The surface this nanobody covers on its target, an HNH endonuclease from Clostridium, runs from helices bearing charged and polar side chains to an adjoining patch of strands and loops where small hydrophobic residues sit beside aspartates. Every structure and binding outcome here comes from prediction, and none has been measured.

The target, possibly one domain of the full protein: MDKKCIVCGHPYPEEHHVVYRSQQSAMINCPHNKIPLCYEHHRGNKSPHMDRNLDVKYKREFQERLEYLFSIKECYLEGEVQAILMIQKKDVRKIVKTLCVVIMGDDVGYKREDIIKQAMGGRLYG

The starting nanobody: QVQLVESGGGVVQPGRSLRLSCAASGSGFDILLMGWYRQAPGKQRELVASIQSNPDITNYADSVKGRFTISRDNSKNTMYLQMNSLKPEDTAVYYCYAHAVDLGGTTVSRPYKYWGQGTQVTVSS

In silico complex, binder last:
């Protein structure tokens, strides 16, 4: 598939990670955490690396995506979190291992707000 | 496999104290929740206390609140039940319980439930 920069439509974009590895390494392989940006819009002066307002905009949009993806239930089993985020078992463990558990019948799970905050690197964007 | 081993049970007089321990052994698991159940003769097994892998979150049966304290050391694989002001009604077999998730493979399995073999606590004059 020919992806294009979401800003200008230029072909051959790079993948920008909205939540950085330094912020939450478990999200690096999450497909929802990647957006296609051309070199100028990924690494140049008009990029999220050089423009904090743009960085925050992309993070808010990703957070809204996560809120939608986790909108059906208030609490999720670890396997459901893995499936929704499309990440490996070791990475979902990293997201949830420090969270308080919630009893869900015969199982234990996690609150959606806590999952989203960890996926965003421990903070929410306004 | 997680193996749970209880210790610290015994016979004590009313008003005295006992401390139960539960050591979890094995590899390839994260313990999500641990706790103690008890079963007196002719009664159903009942929750006594539980503690999460985040140790700030504890739960107690009403019948033991203020007398029993569940805790863990800085290791998430060992927990304790300090039982103060023991009463004859506390006489039961006490079972260690854990919910754990297998870390192996690429797909999250449901958490497994594990039980110890039990330790007898008898409160009698």
């Amino acid at each position: 598939m020919d992806k294009k920069c979401i800003v200008c439509g230029h072909p051959y974009p790079e993948e920008h990670h909205v939540v950085y590895r330094s912020q939450q390494s478990a999200m690096i392989n999450c497909p929802h955490n990647k957006i296609p940006l051309c070199y100028e819009h990924h690494r140049g002066n008009k990029s999220p690396h050089m423009d904090r307002n743009l960085d925050v905009k992309y993070k808010r949009e990703f957070q809204e995506r996560l809120e939608y993806l986790f909108s059906i239930k208030e609490c999720y089993l670890e396997g459901e979190v893995q499936a929704i985020l499309m990440i490996q078992k070791k990475d979902v463990r990293k997201i949830v291992k420090t969270l308080c558990v919630v009893i869900m019948g015969d199982d234990v799970g996690y609150k959606r707000e806590d999952i989203i905050k960890q996926a965003m690197g421990g903070r929410l964007y306004g | 496999q997680v193996q749970l081993v209880e210790s610290g049970g015994g016979v004590v007089q009313p008003g005295r104290s006992l401390r139960l321990s539960c050591a979890a052994s094995g590899s390839g698991f994260d313990i999500l929740l641990m706790g103690w159940y008890r079963q007196a003769p002719g009664k159903q097994r009942e929750l006594v206390a539980s503690i999460q892998s985040n140790p700030d979150i504890t739960n107690y049966a009403d019948s033991v609140k203020g007398r029993f304290t569940i805790s863990r050391d800085n290791s998430k694989n060992t927990m304790y039940l300090q039982m103060n002001s023991l009463k004859p009604e506390d006489t039961a077999v006490y079972y260690c319980y854990a919910h754990a998730v297998d870390l192996g493979g690429t797909t999250v399995s449901r958490p497994y439930k594990y039980w110890g073999q039990g330790t007898q606590v008898t409160v009698s004059s």

Residues are numbered sequentially along each chain, without an antibody numbering scheme. At the start, the binder's CDR3 supplies most of the contacts, reaching from target K89 and R93 to target D106 and D107. CDR2 lies against target C100 and V101, and CDR1 contributes a salt bridge from D30 to target R93. Each round makes one substitution in the baseline, the best design up to that point.

The first round, G104Y, replaces a CDR3 glycine whose backbone hydrogen-bonds to target K89. Relative to the baseline, it makes the nanobody a roughly equivalent binder in prediction, and it is not kept. The variant cannot be placed reliably on the target, so the tie says little about whether the ring fits.

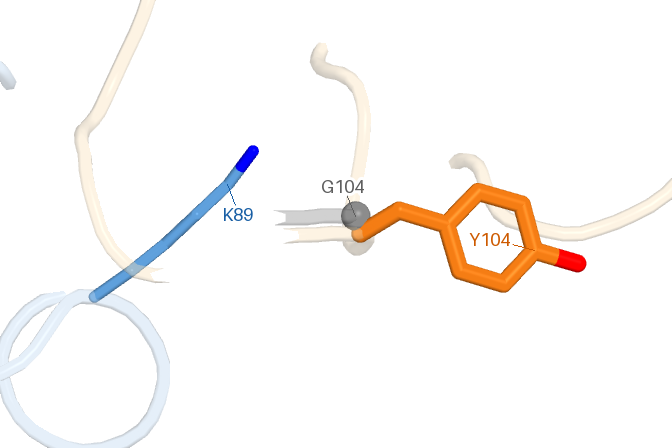
G104Y near target K89, with the old side chain in gray, the new one in orange and target residues in blue. The close-ups each come from a single predicted structure, whose polar contacts are dashed; the text counts only contacts that most of the models share.

T107S removes a methyl group from a CDR3 threonine that also hydrogen-bonds to target K89 through its backbone. For this variant, predicted binding persists about unchanged, and the baseline stands. Serine keeps the bond, while binder Q52 gains packing on target C100 and binder V101 loses it on target R93. The methyl seems to matter little by itself.

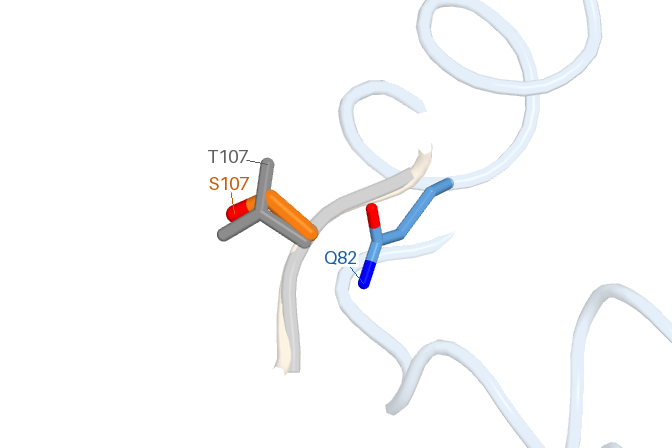
T107S shown with target Q82.

T107G takes the whole side chain off that threonine, the one whose backbone meets target K89. Modelled in complex with the target, the variant is a far stronger binder, and it becomes the baseline. The backbone at 107 now bonds to target Q82. Binder S109 gains a hydrogen bond and packing with target E78, plus a backbone-to-backbone bond with target G79. In exchange, binder V108 stops packing on target G79 and Q82, and binder R110 loses its salt bridge to target D107. Since serine gave no such gain, glycine's extra backbone freedom probably lets the loop settle differently.

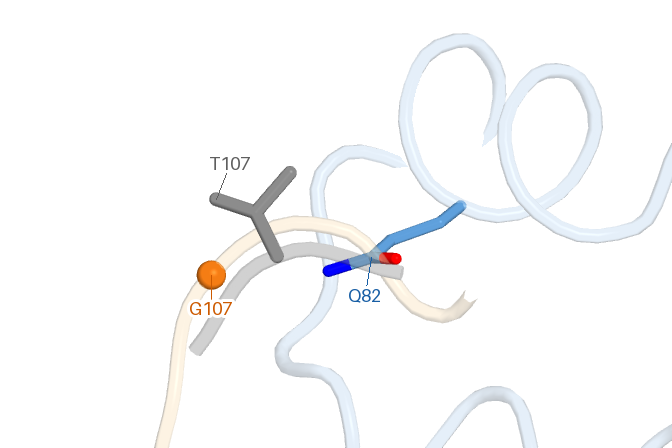
T107G shown with target Q82.

D102P alters a CDR3 aspartate that uses its backbone to hydrogen-bond to target K89. Versus the baseline, which now carries G107, it is predicted to bind far worse and is dropped. No dependable placement emerges. Proline restricts backbone angles and lacks an amide hydrogen, either of which could upset the loop shape that meets the lysine.

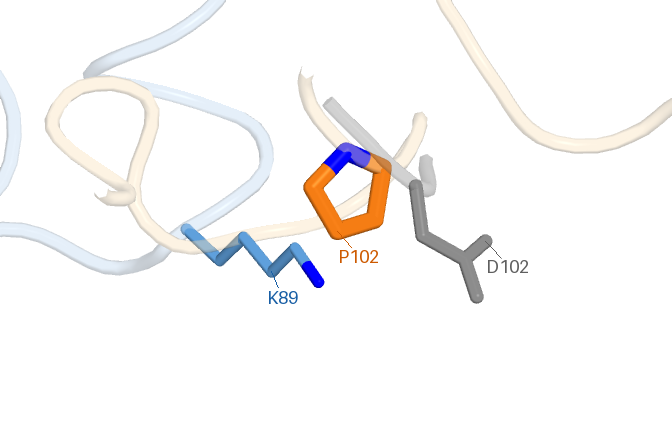
D102P laid onto the earlier design's pose, beside target K89.

D102Q exchanges the same aspartate, with its backbone link to target K89, for a longer neutral residue. What this produces is essentially unaltered predicted binding, so D102 stays. Glutamine makes the same backbone bond, which suggests that the negative charge is dispensable even with a lysine nearby.

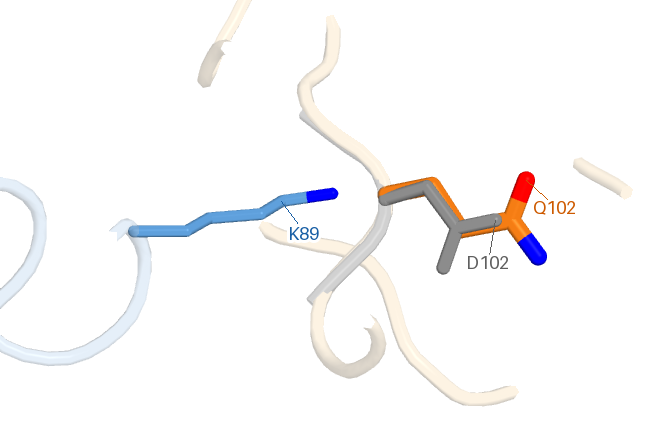
D102Q beside target K89.

L32E changes a CDR1 leucine that, in this baseline, only grazes target E78, R93, V101, V108 and Y110. The substitution sharply weakens predicted affinity and is discarded. The model finds no convincing arrangement for the complex. A carboxylate is plausibly a poor match for two valines and another glutamate, though the leucine may also support the binder's own loops.

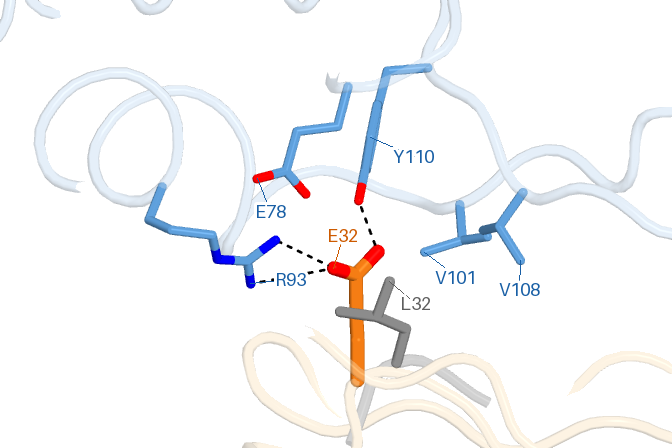
L32E among target E78, R93, V101, V108 and Y110.

V108G strips the side chain from the binder's CDR3 valine, now in only faint contact with target G79, Q82 and K89. It makes the nanobody a much poorer predicted binder than the baseline, and the valine stays. The variant has no reliable bound structure, and the valine's light contacts do not explain so large a loss. A glycine directly after G107 may leave the loop too floppy.

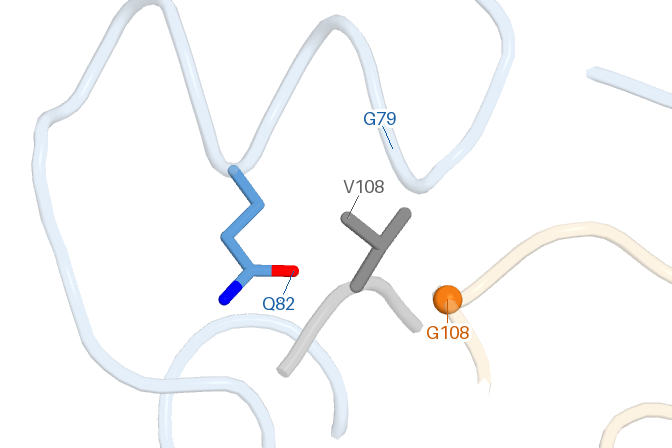
V108G shown with target G79 and Q82.

G105L adds a branched hydrophobic side chain to a CDR3 glycine that just brushes target K89. Binding is expected to deteriorate, and the substitution is set aside. Leucine makes no more contact than glycine did, and neighbouring binder G104 loses its backbone bond to the lysine. The larger residue likely disturbs the turn while offering nothing in return.

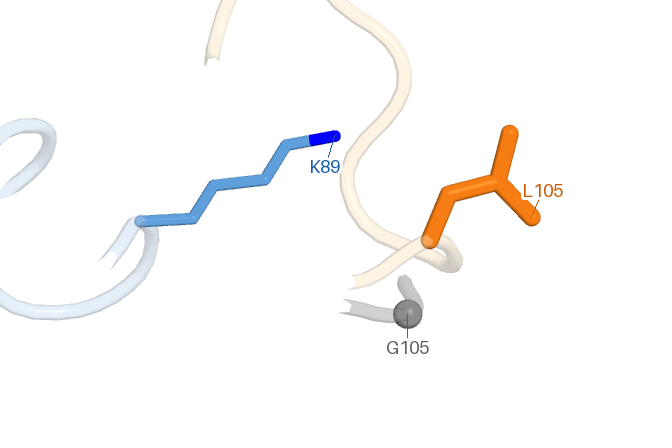
G105L beside target K89.

P111W replaces a CDR3 proline that rests on target V108. In the modelled complex the variant appears to be a weaker binder, and it is not adopted. Tryptophan spreads across target D106, D107 and V108, but binder K113 loses its salt bridge to D106. Covering two aspartates with a large ring and giving up an ion pair is probably a poor trade.

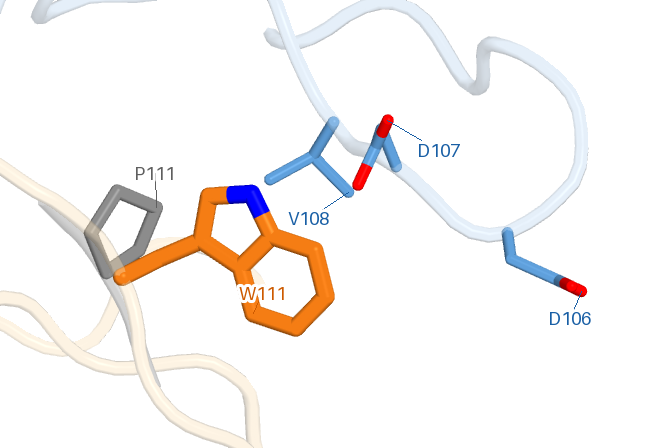
P111W shown with target D106, D107 and V108.

S109N enlarges a well-connected CDR3 serine. It hydrogen-bonds to target E78, packs on E78 and K89, and bonds through its backbone to target G79 and Q82. The variant is computed to bind worse than the baseline, so serine remains. Asparagine keeps the E78 bond and adds bonds to the side chain and backbone of K89, while binder V108 regains packing on G79. However, the backbone bonds from 109 to G79 and Q82 disappear, suggesting that the larger side chain pushes the loop off that helix.

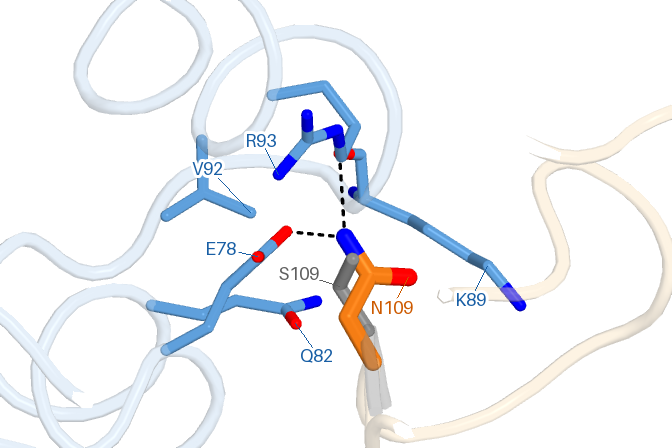
S109N among target E78, Q82, K89, V92 and R93.

S109L puts a hydrophobic residue in place of that serine, which sits between target E78 and K89. The predicted result is much weaker binding, and the baseline is unchanged. No trustworthy complex is obtained. Leucine cannot hydrogen-bond to the glutamate through its side chain and is probably too bulky for the space.

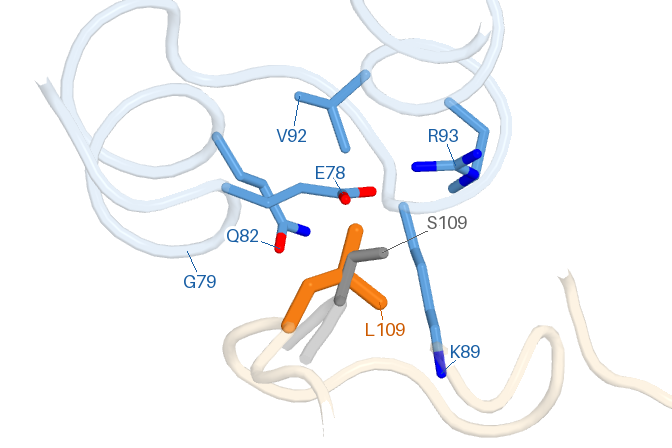
S109L among target E78, G79, Q82, K89, V92 and R93.

I57L rearranges the branching of a CDR2 isoleucine that lies against target C100. It leaves predicted affinity about as it is, and isoleucine is retained. Leucine covers the same cysteine, although binder D30 no longer packs on target R93. This hydrophobic contact seems to accept either shape.

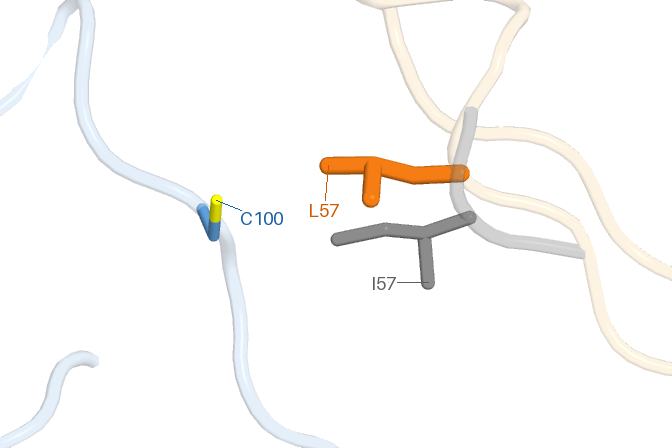
I57L beside target C100.

N54H changes a CDR2 asparagine at the fringe of target T98 and C100. Relative to the baseline, it yields a comparable predicted binder and is not carried forward. Histidine skims those residues and target L99, and binder D30 again loses its packing on target R93. The position is probably too peripheral for this exchange to matter.

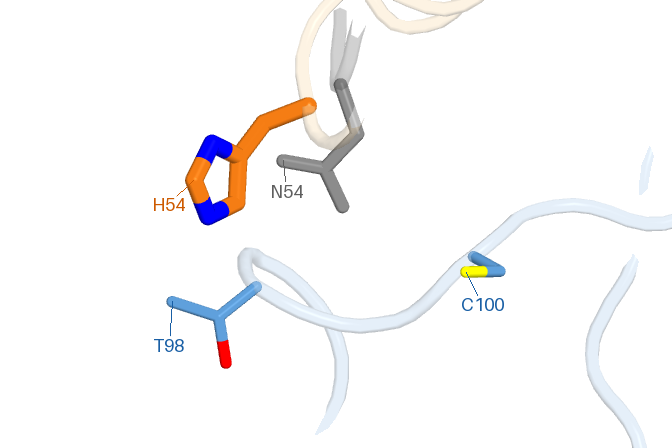
N54H shown with target T98 and C100.

S109Q returns to the serine that bonds to target E78, G79 and Q82, this time with a long polar side chain. Predicted binding deteriorates severely, and the substitution is rejected. The variant cannot be positioned with confidence. Glutamine can form hydrogen bonds, so polarity alone appears insufficient. With asparagine and leucine also losing, size is the likeliest common cause.

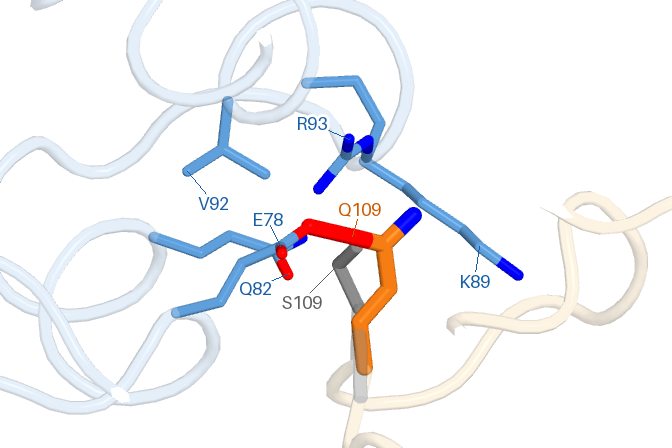
S109Q among target E78, Q82, K89, V92 and R93.

G104P places a ring in the backbone of the CDR3 glycine that hydrogen-bonds to target K89. As modelled, the variant is a far weaker binder, so glycine stays. Its placement on the target is uncertain. Tyrosine tied here, though on the earlier baseline and also without a reliable structure, so proline's backbone constraint is a likelier explanation than the mere presence of a side chain.

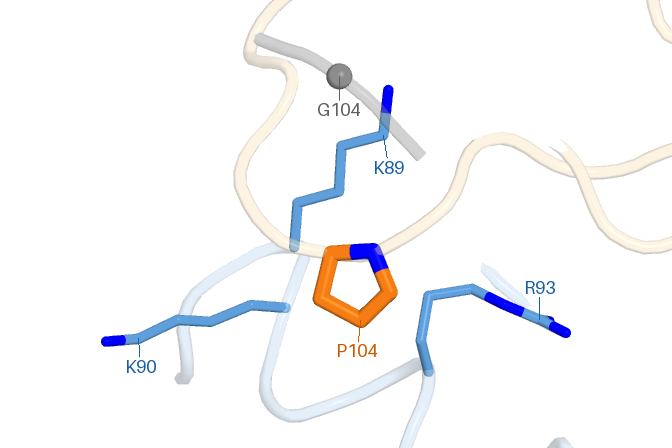
G104P laid onto the earlier design's pose, near target K89, K90 and R93.

P111T swaps the proline lying on target V108 for a small, branched polar residue. It is predicted to bind better than the baseline and takes its place, carrying G107 along. Threonine still packs on target V108, while binder D30 loses packing on target R93 and binder S109 loses its backbone bond to target G79. These contacts do not account for the gain. Threonine may relax the backbone while staying compact enough to spare the K113 salt bridge that tryptophan displaced.

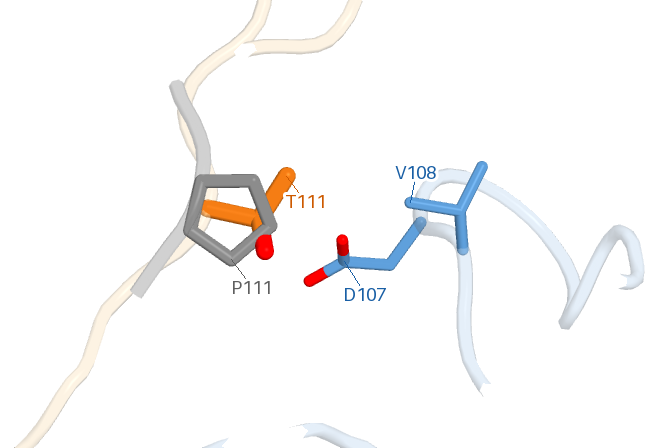
P111T shown with target D107 and V108.

V101D gives a negative charge to the binder's CDR3 valine, which packs on target R93. It produces far weaker predicted binding than the baseline with G107 and T111, and is not kept. Although an arginine might seem a natural partner, the aspartate ends up close to target E78. Repulsion between the two acids, together with the lost hydrophobic packing, probably explains the drop.

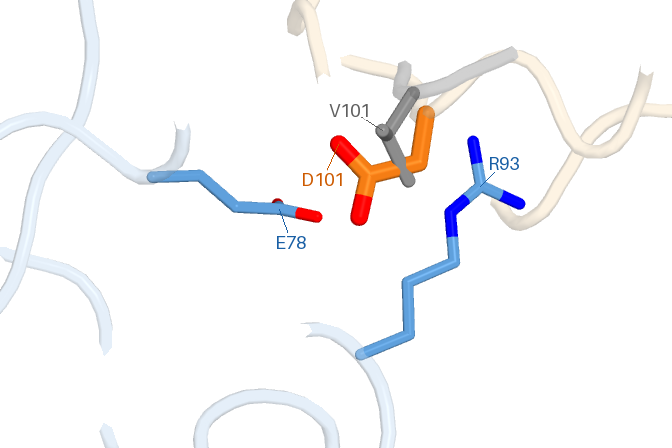
V101D shown with target E78 and R93.

D102V puts a branched hydrophobic residue at the aspartate whose backbone bonds to target K89. It weakens predicted affinity, and aspartate stays. The bond survives, and both the packing of binder D30 on target R93 and the bond from binder S109 to target G79 return, so the contacts do not explain the loss. Given the results with glutamine and proline, the position may prefer a polar residue that leaves the backbone unconstrained.

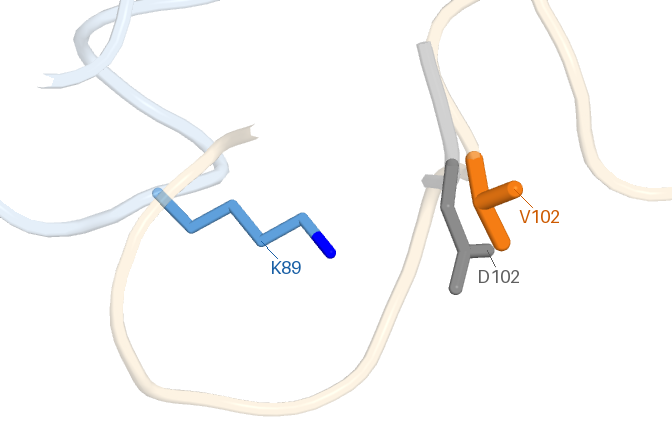
D102V beside target K89.

The best design overall carries T107G and P111T. It is predicted to bind far better than the starting nanobody, with moderate confidence in the modelled interface.

Its sequence: QVQLVESGGGVVQPGRSLRLSCAASGSGFDILLMGWYRQAPGKQRELVASIQSNPDITNYADSVKGRFTISRDNSKNTMYLQMNSLKPEDTAVYYCYAHAVDLGGTGVSRTYKYWGQGTQVTVSS

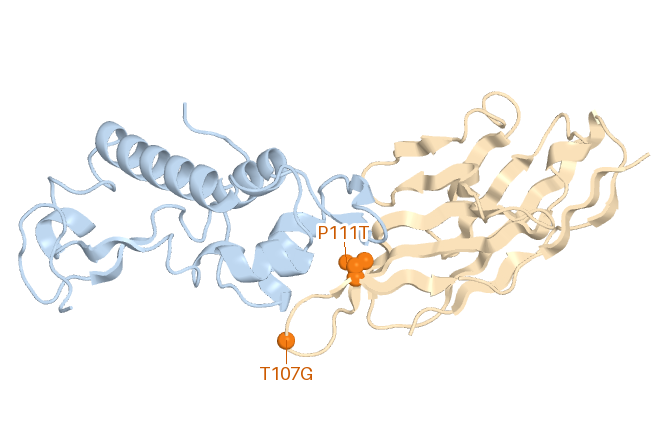
The whole final complex, with the target in pale blue, the binder in pale orange and the side chains that differ from the start as orange spheres.

On this target, the predictions favor a CDR3 that fits its backbone closely to the helices, with binder positions 102 and 104 bonding to target K89, and 107 and 109 to target Q82. They favor glycine at 107, a small serine at 109 to meet target E78, and a polar residue at 102, charged or not. Binder G105 and V108 are best retained despite their light contacts. Hydrophobic side chains are preferred to acids at binder 32 and 101, both near target E78, and a compact threonine at 111 suits target V108. Salt bridges from binder D30 to target R93 and from binder K113 to target D106 persist in the best design, though neither binder residue was varied. CDR2 tolerates the modest changes tried at 54 and 57, around target C100.

The predictions argue against proline at 102 or 104, valine at 102, a second glycine at 108, negative charge near target E78, and added bulk at 105, 109 or 111, even where a larger side chain makes new contacts.